# Tuning a minibinder against a Cellvibrionales phosphatase

Our target is a TIGR01244 family phosphatase from Cellvibrionales: MIYLFVREQELAMTTNPIMHLTEKVSVMGQVSPEQIAALKAEGFTTVMCNRPDHEDPGQPTMDELAGACEEYGLRFVRYPLTMMNFPGDDVAGMAEEFEPETGKVLAYCRTGTRSANLWILTLAGDARLTAFAAAERYGINTMSARQLG

We start from this 71-residue minibinder: QLLFDEEFLFKNDEEFDYFMERFYNKYIEELRKSGADEEEYKKFEKRFKRFYKLLYYFWKSGDLEEFFRNF

Here is the predicted structure of the unmutated complex.
Amino acid sequence: MIYLFVREQELAMTTNPIMHLTEKVSVMGQVSPEQIAALKAEGFTTVMCNRPDHEDPGQPTMDELAGACEEYGLRFVRYPLTMMNFPGDDVAGMAEEFEPETGKVLAYCRTGTRSANLWILTLAGDARLTAFAAAERYGINTMSARQLG
Amino acid sequence: QLLFDEEFLFKNDEEFDYFMERFYNKYIEELRKSGADEEEYKKFEKRFKRFYKLLYYFWKSGDLEEFFRNF
């Protein structure tokens, strides 16, 4: 991670709340394996990772999160997004993952921003307009979805 | 990492485009060295076009630091 970028902003990210965008879709920053039990207890049945491994020192790997999800019976979806590949090559597939038959989905990346913008791009018409408002209520920067949507 | 170091060097659209051209050419060469097929090149072209659009927008709006931080 680049010195200036990391130093100035990482301190602001010490709190990692769940941002509930709809009754069934939530986003947040990096999830730890220790949090999976609580997510299960809250009714989440799917965890989607939108963060490639090794973005920051000490970052839990997707394999570690997948192991924790398997232990508690949650589905783990791997859909890593970078500046170069956003919104990925299978937005339609992710649209289905954001609509689980039962339970709720939590998508995460470093801060939740990639995950929220991906979710917005899975929607169309009035649903997308409503999704923008939901994300912006949390102060999420939605311009990636606006520029590519 | 390299992108973060150079984000503060763009003084105008010409410098931005020069940087993006160098970045593009570097990745095209890596694709060539890896033996990429036509579908991999098409995928890269589509991704790079999107990346250019997002980076330009965030740079012009003064949000480039947030783009790298929160992405």

The site on the target spans a loop from Thr82 to Asp89, the segment from Arg110 to Arg114, and the stretch from Asn141 to Leu148. The binder meets it mainly through its second and third helices and its C-terminal residue. Every structure here is computed, and every effect comes from comparing modelled interfaces, with nothing measured. We judge each mutant against the parent sequence, meaning the best design so far.

## 1. p.Gln1Leu

We begin with p.Gln1Leu, which is predicted to be neutral. Neither glutamine nor leucine makes lasting contact with the target from the binder's N-terminus, so we keep the parent sequence.

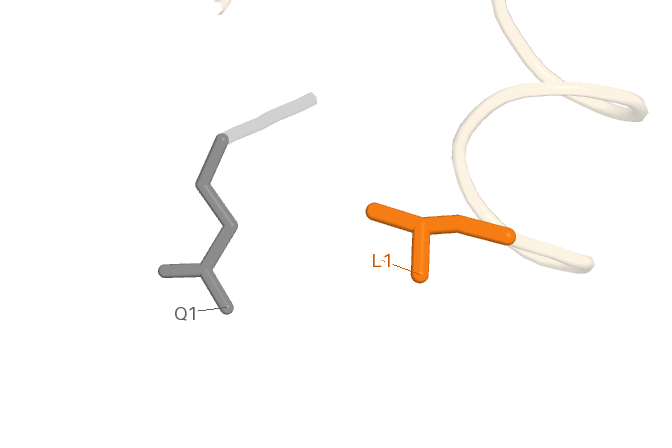
In p.Gln1Leu, with the old binder laid onto the new pose, the old side chain is gray and the new one orange, while no target residue (blue in these close-ups) is near enough to draw. Throughout, dashed lines are the polar contacts of just the one model drawn; some don't hold up in repeat predictions, and the text doesn't count them.

## 2. p.Asp5Glu

With p.Asp5Glu, predicted binding stays about the same. Neither acid engages the target steadily from this loop. Elsewhere, binder Lys43 stops resting against target Asp89, at no evident cost. Asp5 stays.

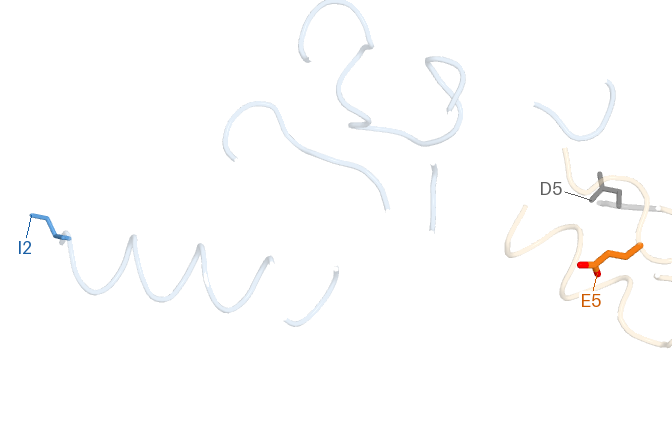
Here is p.Asp5Glu, with target Ile2.

## 3. p.Glu66Asp

The mutant p.Glu66Asp is predicted to bind better. On helix 3, glutamate both leans on target Asn141 and hydrogen-bonds to it, while aspartate keeps just the bond. A shorter side chain may hold that bond with less flexibility, but a few contacts elsewhere disappear, so the explanation is uncertain. This becomes the parent sequence.

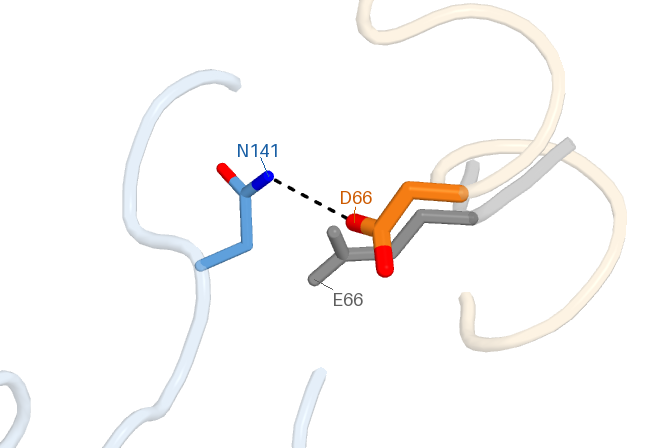
The replacement p.Glu66Asp is shown with target Asn141.

## 4. p.Phe51Val

Next comes p.Phe51Val, a poorer predicted binder. From helix 2, both side chains touch target Met83 and Met84, and other binder residues even gain contacts. Presumably the small, branched valine fills the space against these methionines less well. We retain Phe51.

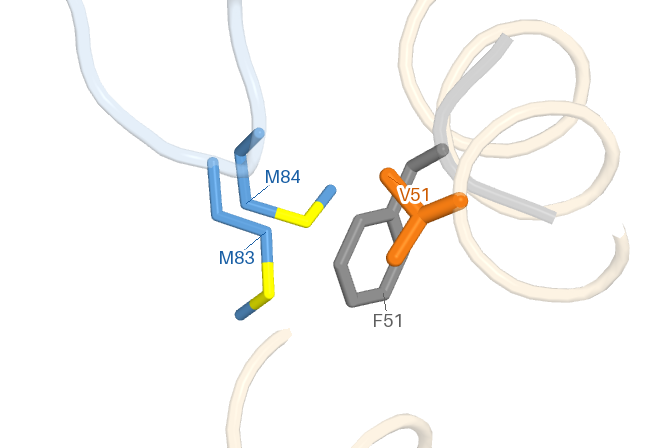
Target Met83 and Met84 accompany p.Phe51Val.

## 5. p.Leu54His, p.Tyr57Asn and p.Phe71Thr

Together, p.Leu54His, p.Tyr57Asn and p.Phe71Thr are predicted to be strongly deleterious. In the parent sequence, Leu54 meets target Ser144 and Leu148, Tyr57 meets Gln147, and the terminal Phe71 lies against Met83, Phe86 and Arg114. The mutant cannot be placed reliably on the target. Losing so much nonpolar surface is a plausible cause, though we cannot single out one replacement. We discard all three.

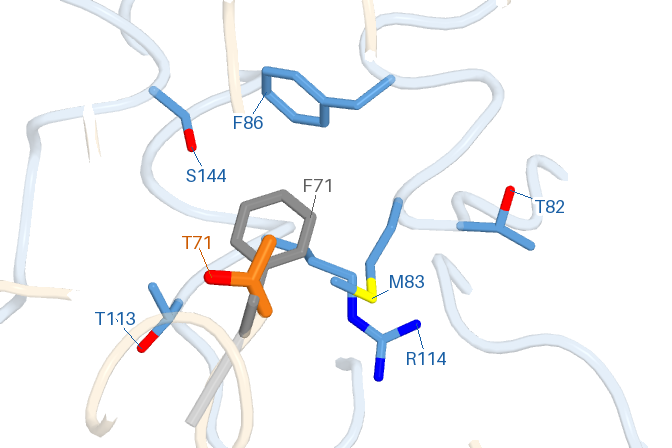
This view shows p.Phe71Thr with target Thr82, Met83, Phe86, Thr113, Arg114 and Ser144.

## 6. p.Phe58Asn

The replacement p.Phe58Asn is superior by the score. On helix 2, phenylalanine rests against target Asn141 and Met143. Asparagine keeps the Met143 contact and hydrogen-bonds to Asn141, while binder Asp66 loses its own bond to that residue. An amide seems to suit this polar partner better than a ring does. We carry Asn58 forward.

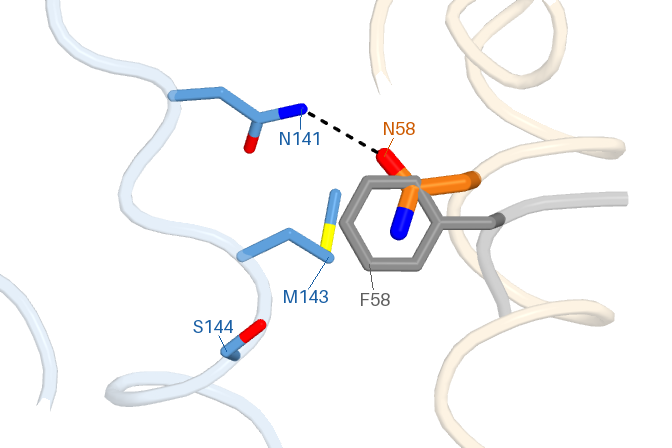
Here p.Phe58Asn appears with target Asn141, Met143 and Ser144.

## 7. p.Ser61Met

With p.Ser61Met, the design is predicted to bind far more weakly. Serine, late in helix 2, only grazes target Met143, whereas methionine presses against it. An added contact, then, need not help. The longer side chain may crowd this spot, although the contacts alone do not explain the loss. Ser61 stays.

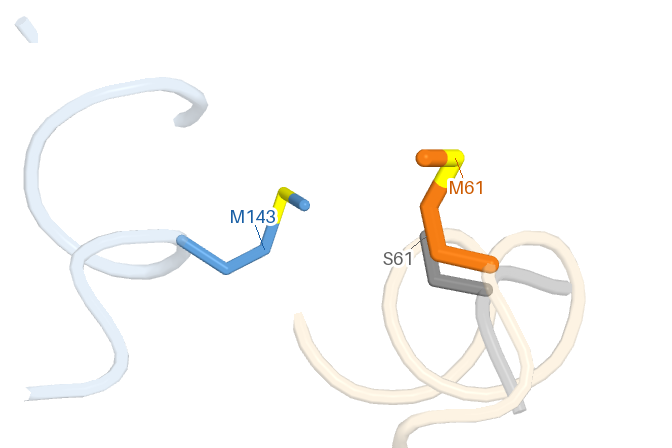
The replacement p.Ser61Met is drawn beside target Met143.

## 8. p.Lys43Arg, p.Arg50Leu and p.Asn58Ala

The combination of p.Lys43Arg, p.Arg50Leu and p.Asn58Ala is predicted to bind much worse. Helix 2 gives up the salt bridge from Lys43 to target Asp89, the hydrogen bond from Arg50 to the Phe86 backbone, and the bond from Asn58 to Asn141. Close contact with target Pro87, Leu148 and Met143 also fades at the changed positions. New bonds from binder Asp63 and Asp66 to Asn141 apparently cannot compensate. The blame cannot be divided, and we keep the parent sequence.

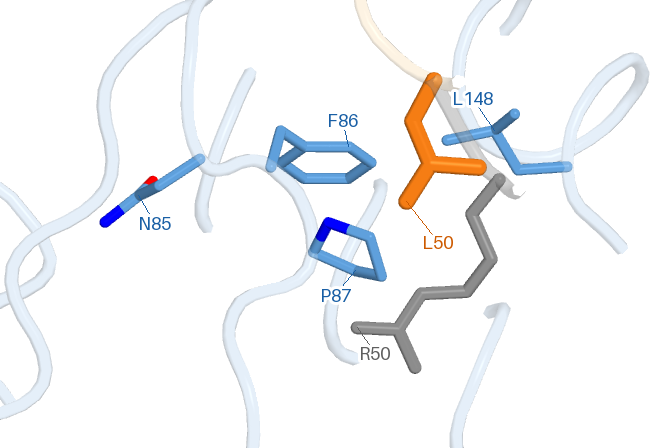
Around p.Arg50Leu are target Asn85, Phe86, Pro87 and Leu148.

## 9. p.Asp63Leu

Now consider p.Asp63Leu, which is predicted to bind more tightly. On helix 3, aspartate just brushes target Asn141, and leucine brushes both Asn141 and Met143. Meanwhile, binder Asp66 regains its hydrogen bond to Asn141. Removing a nearby negative charge may help Asp66 settle there. This is our new parent sequence.

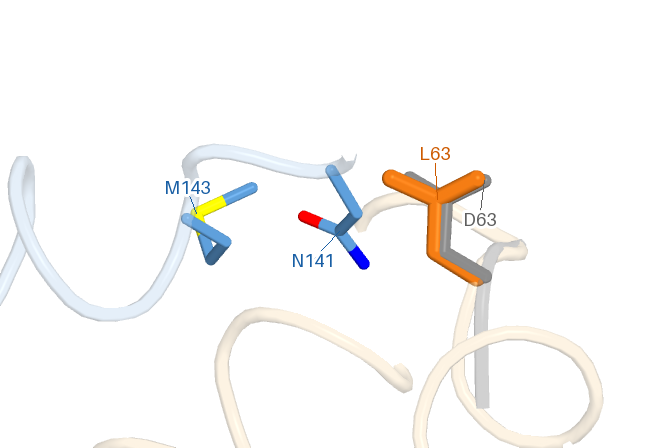
Target Asn141 and Met143 are shown with p.Asp63Leu.

## 10. p.Arg47Gln

For p.Arg47Gln, the predicted effect is neutral. Arginine on helix 2 touches target Asn85 and forms a salt bridge with Asp89. Glutamine gives up the bridge but touches both Met84 and Asn85, so the charge appears dispensable. Without a gain, the parent sequence stands.

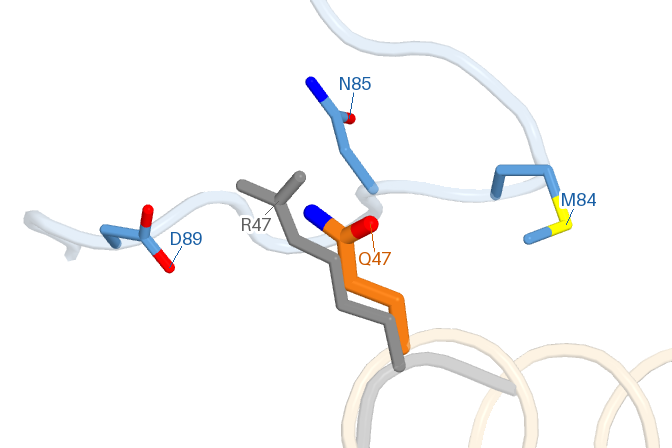
Here is p.Arg47Gln, with target Met84, Asn85 and Asp89.

## 11. p.Asn58Asp, p.Asn70His and p.Phe71Arg

The mutant carrying p.Asn58Asp, p.Asn70His and p.Phe71Arg is a far poorer predicted binder. No trustworthy bound arrangement emerges. In the parent sequence, Asn58 bonds to target Asn141, the Asn70 backbone bonds to Thr111 and Thr113, and Phe71 nestles among Thr82, Met83, Phe86 and Arg114. An arginine may be unwelcome in that partly hydrophobic, already positive niche, but the other replacements could also be responsible. None is kept.

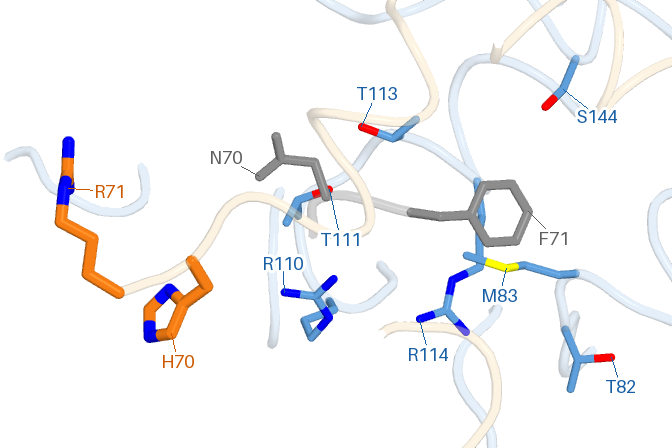
With the mutant laid onto the earlier design's pose, p.Phe71Arg and p.Asn70His appear among target Thr82, Met83, Arg110, Thr111, Thr113, Arg114 and Ser144.

## 12. p.Ser61Gly

Predicted binding is essentially unchanged by p.Ser61Gly. Glycine loses serine's faint touch on target Met143. Set beside the methionine mutant, this suggests that the position needs to stay small more than it needs a contact. We keep serine.

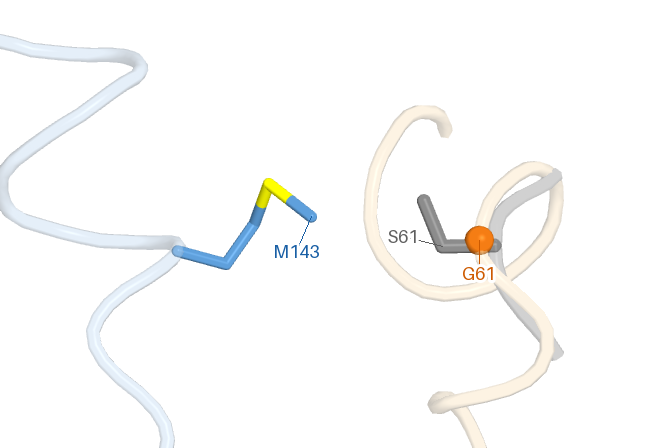
The replacement p.Ser61Gly is shown near target Met143.

## 13. p.Leu3Ala, p.Arg47Gln and p.Leu54Val

Taken together, p.Leu3Ala, p.Arg47Gln and p.Leu54Val are predicted to be beneficial. Position 3 has no stable target contact before or after. Gln47 again trades the bridge to target Asp89 for contact with Met84, a change that was neutral alone. Val54 keeps leucine's contacts with target Ser144 and Leu148, while binder Phe71 loses touch with Thr82. Valine might fit more snugly, but no mutant isolates it. All three enter the parent sequence.

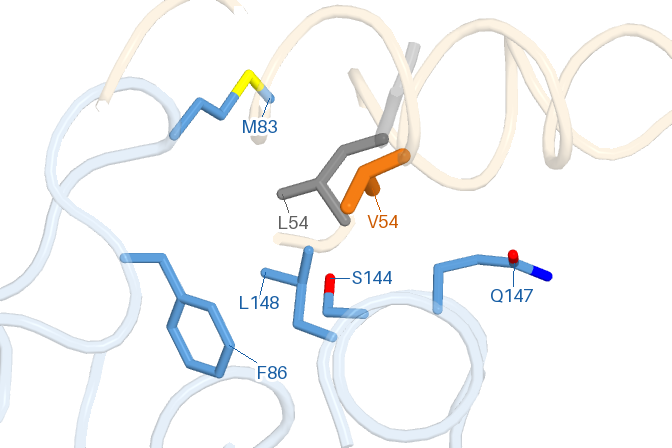
Here p.Leu54Val is drawn with target Met83, Phe86, Ser144, Gln147 and Leu148.

## 14. p.Lys53Leu, p.Val54Ser and p.Phe68Met

The set p.Lys53Leu, p.Val54Ser and p.Phe68Met is far inferior by the score. Leu53 still touches target Gln147 but cannot make lysine's hydrogen bond to its backbone. Ser54 loses Ser144 and Leu148 and only skims Gln147, while Met68 preserves phenylalanine's contact with Met83. Binder Arg50 and Asp66 also lose hydrogen bonds, suggesting a broader loosening that we cannot assign to one replacement. We leave all three behind.

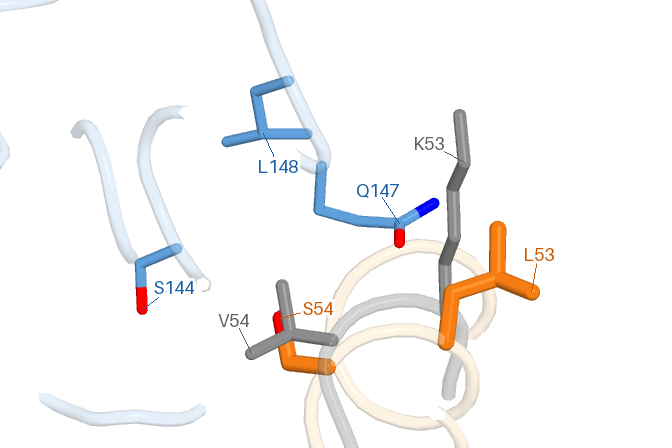
Target Ser144, Gln147 and Leu148 are shown with p.Val54Ser and p.Lys53Leu.

## 15. p.Ala3Tyr

The mutant p.Ala3Tyr is predicted to bind about as well as the parent sequence. Neither residue holds a target contact from this loop, which probably explains why size matters so little. Ala3 remains.

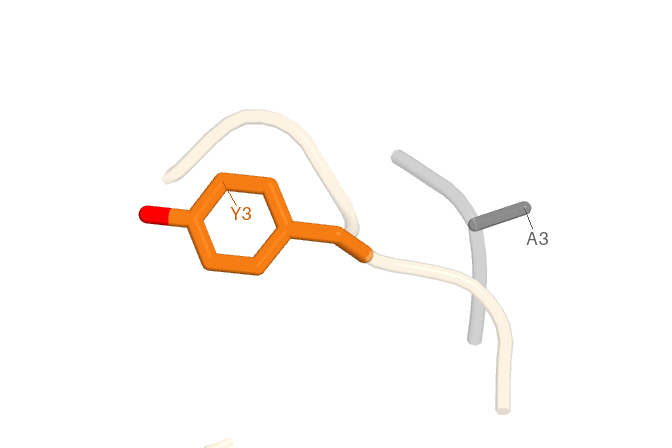
This view of p.Ala3Tyr has no target residue close enough to draw.

## 16. p.Tyr57Met

We find p.Tyr57Met predicted to be neutral. Both side chains lie against target Met143 and Gln147 from helix 2, so a long nonpolar chain can apparently stand in for the ring. We keep Tyr57.

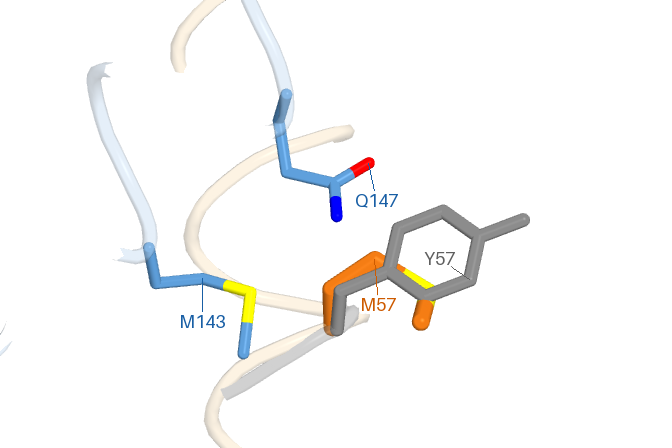
Here p.Tyr57Met sits with target Met143 and Gln147.

## 17. p.Phe51Leu

With p.Phe51Leu, we get a comparable predicted binder. Leucine holds on to target Met83 but loses Met84. Valine touched both and fared worse, so bulk or shape probably matters more than touching both methionines. Phe51 stays.

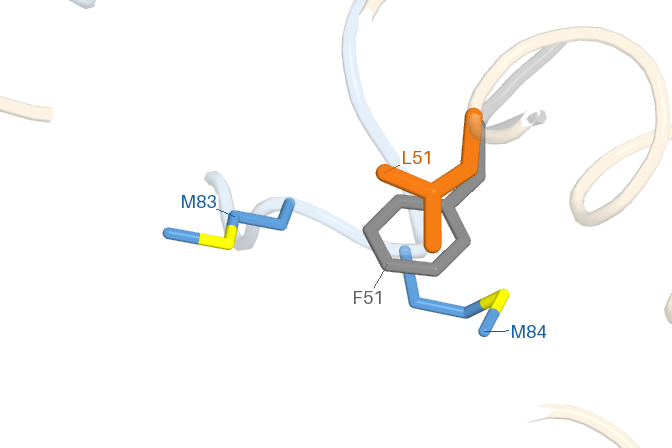
The replacement p.Phe51Leu is shown with target Met83 and Met84.

## What this target wants

The best design is mutant 13, predicted to bind far better than the start, with a confidently modelled interface. It carries p.Leu3Ala, p.Arg47Gln, p.Leu54Val, p.Phe58Asn, p.Asp63Leu and p.Glu66Asp.

Its sequence is: QLAFDEEFLFKNDEEFDYFMERFYNKYIEELRKSGADEEEYKKFEKQFKRFYKVLYYNWKSGLLEDFFRNF

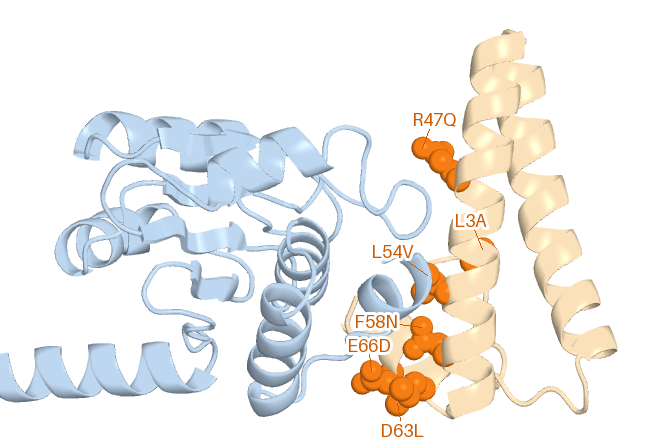
The whole final complex shows the target in pale blue, the binder in pale orange, and side chains that differ from the start as orange spheres.

The predictions favor hydrophobic cover for target Met83 and Met84, with phenylalanine or leucine at binder position 51 rather than valine. Binder Tyr27, Phe44, Phe48, Phe67 and Phe68 complete that cover in the model. Near target Asn141, they favor short hydrogen-bonding side chains, Asn58 and Asp66, with leucine instead of aspartate at 63. Position 57 accepts tyrosine or methionine, 47 needs no charge, and the tested N-terminal positions matter little.

Other preferences are less certain because they rest on combined replacements. These are a nonpolar residue at 54 against target Leu148, the Phe71 ring beside Met83, Phe86 and Arg114, and the polar links from binder Lys43, Arg50 and Lys53 to target Asp89 and the backbones of Phe86 and Gln147. The predictions argue against stripping several of these at once, and favor keeping position 61 small, with serine or glycine rather than methionine.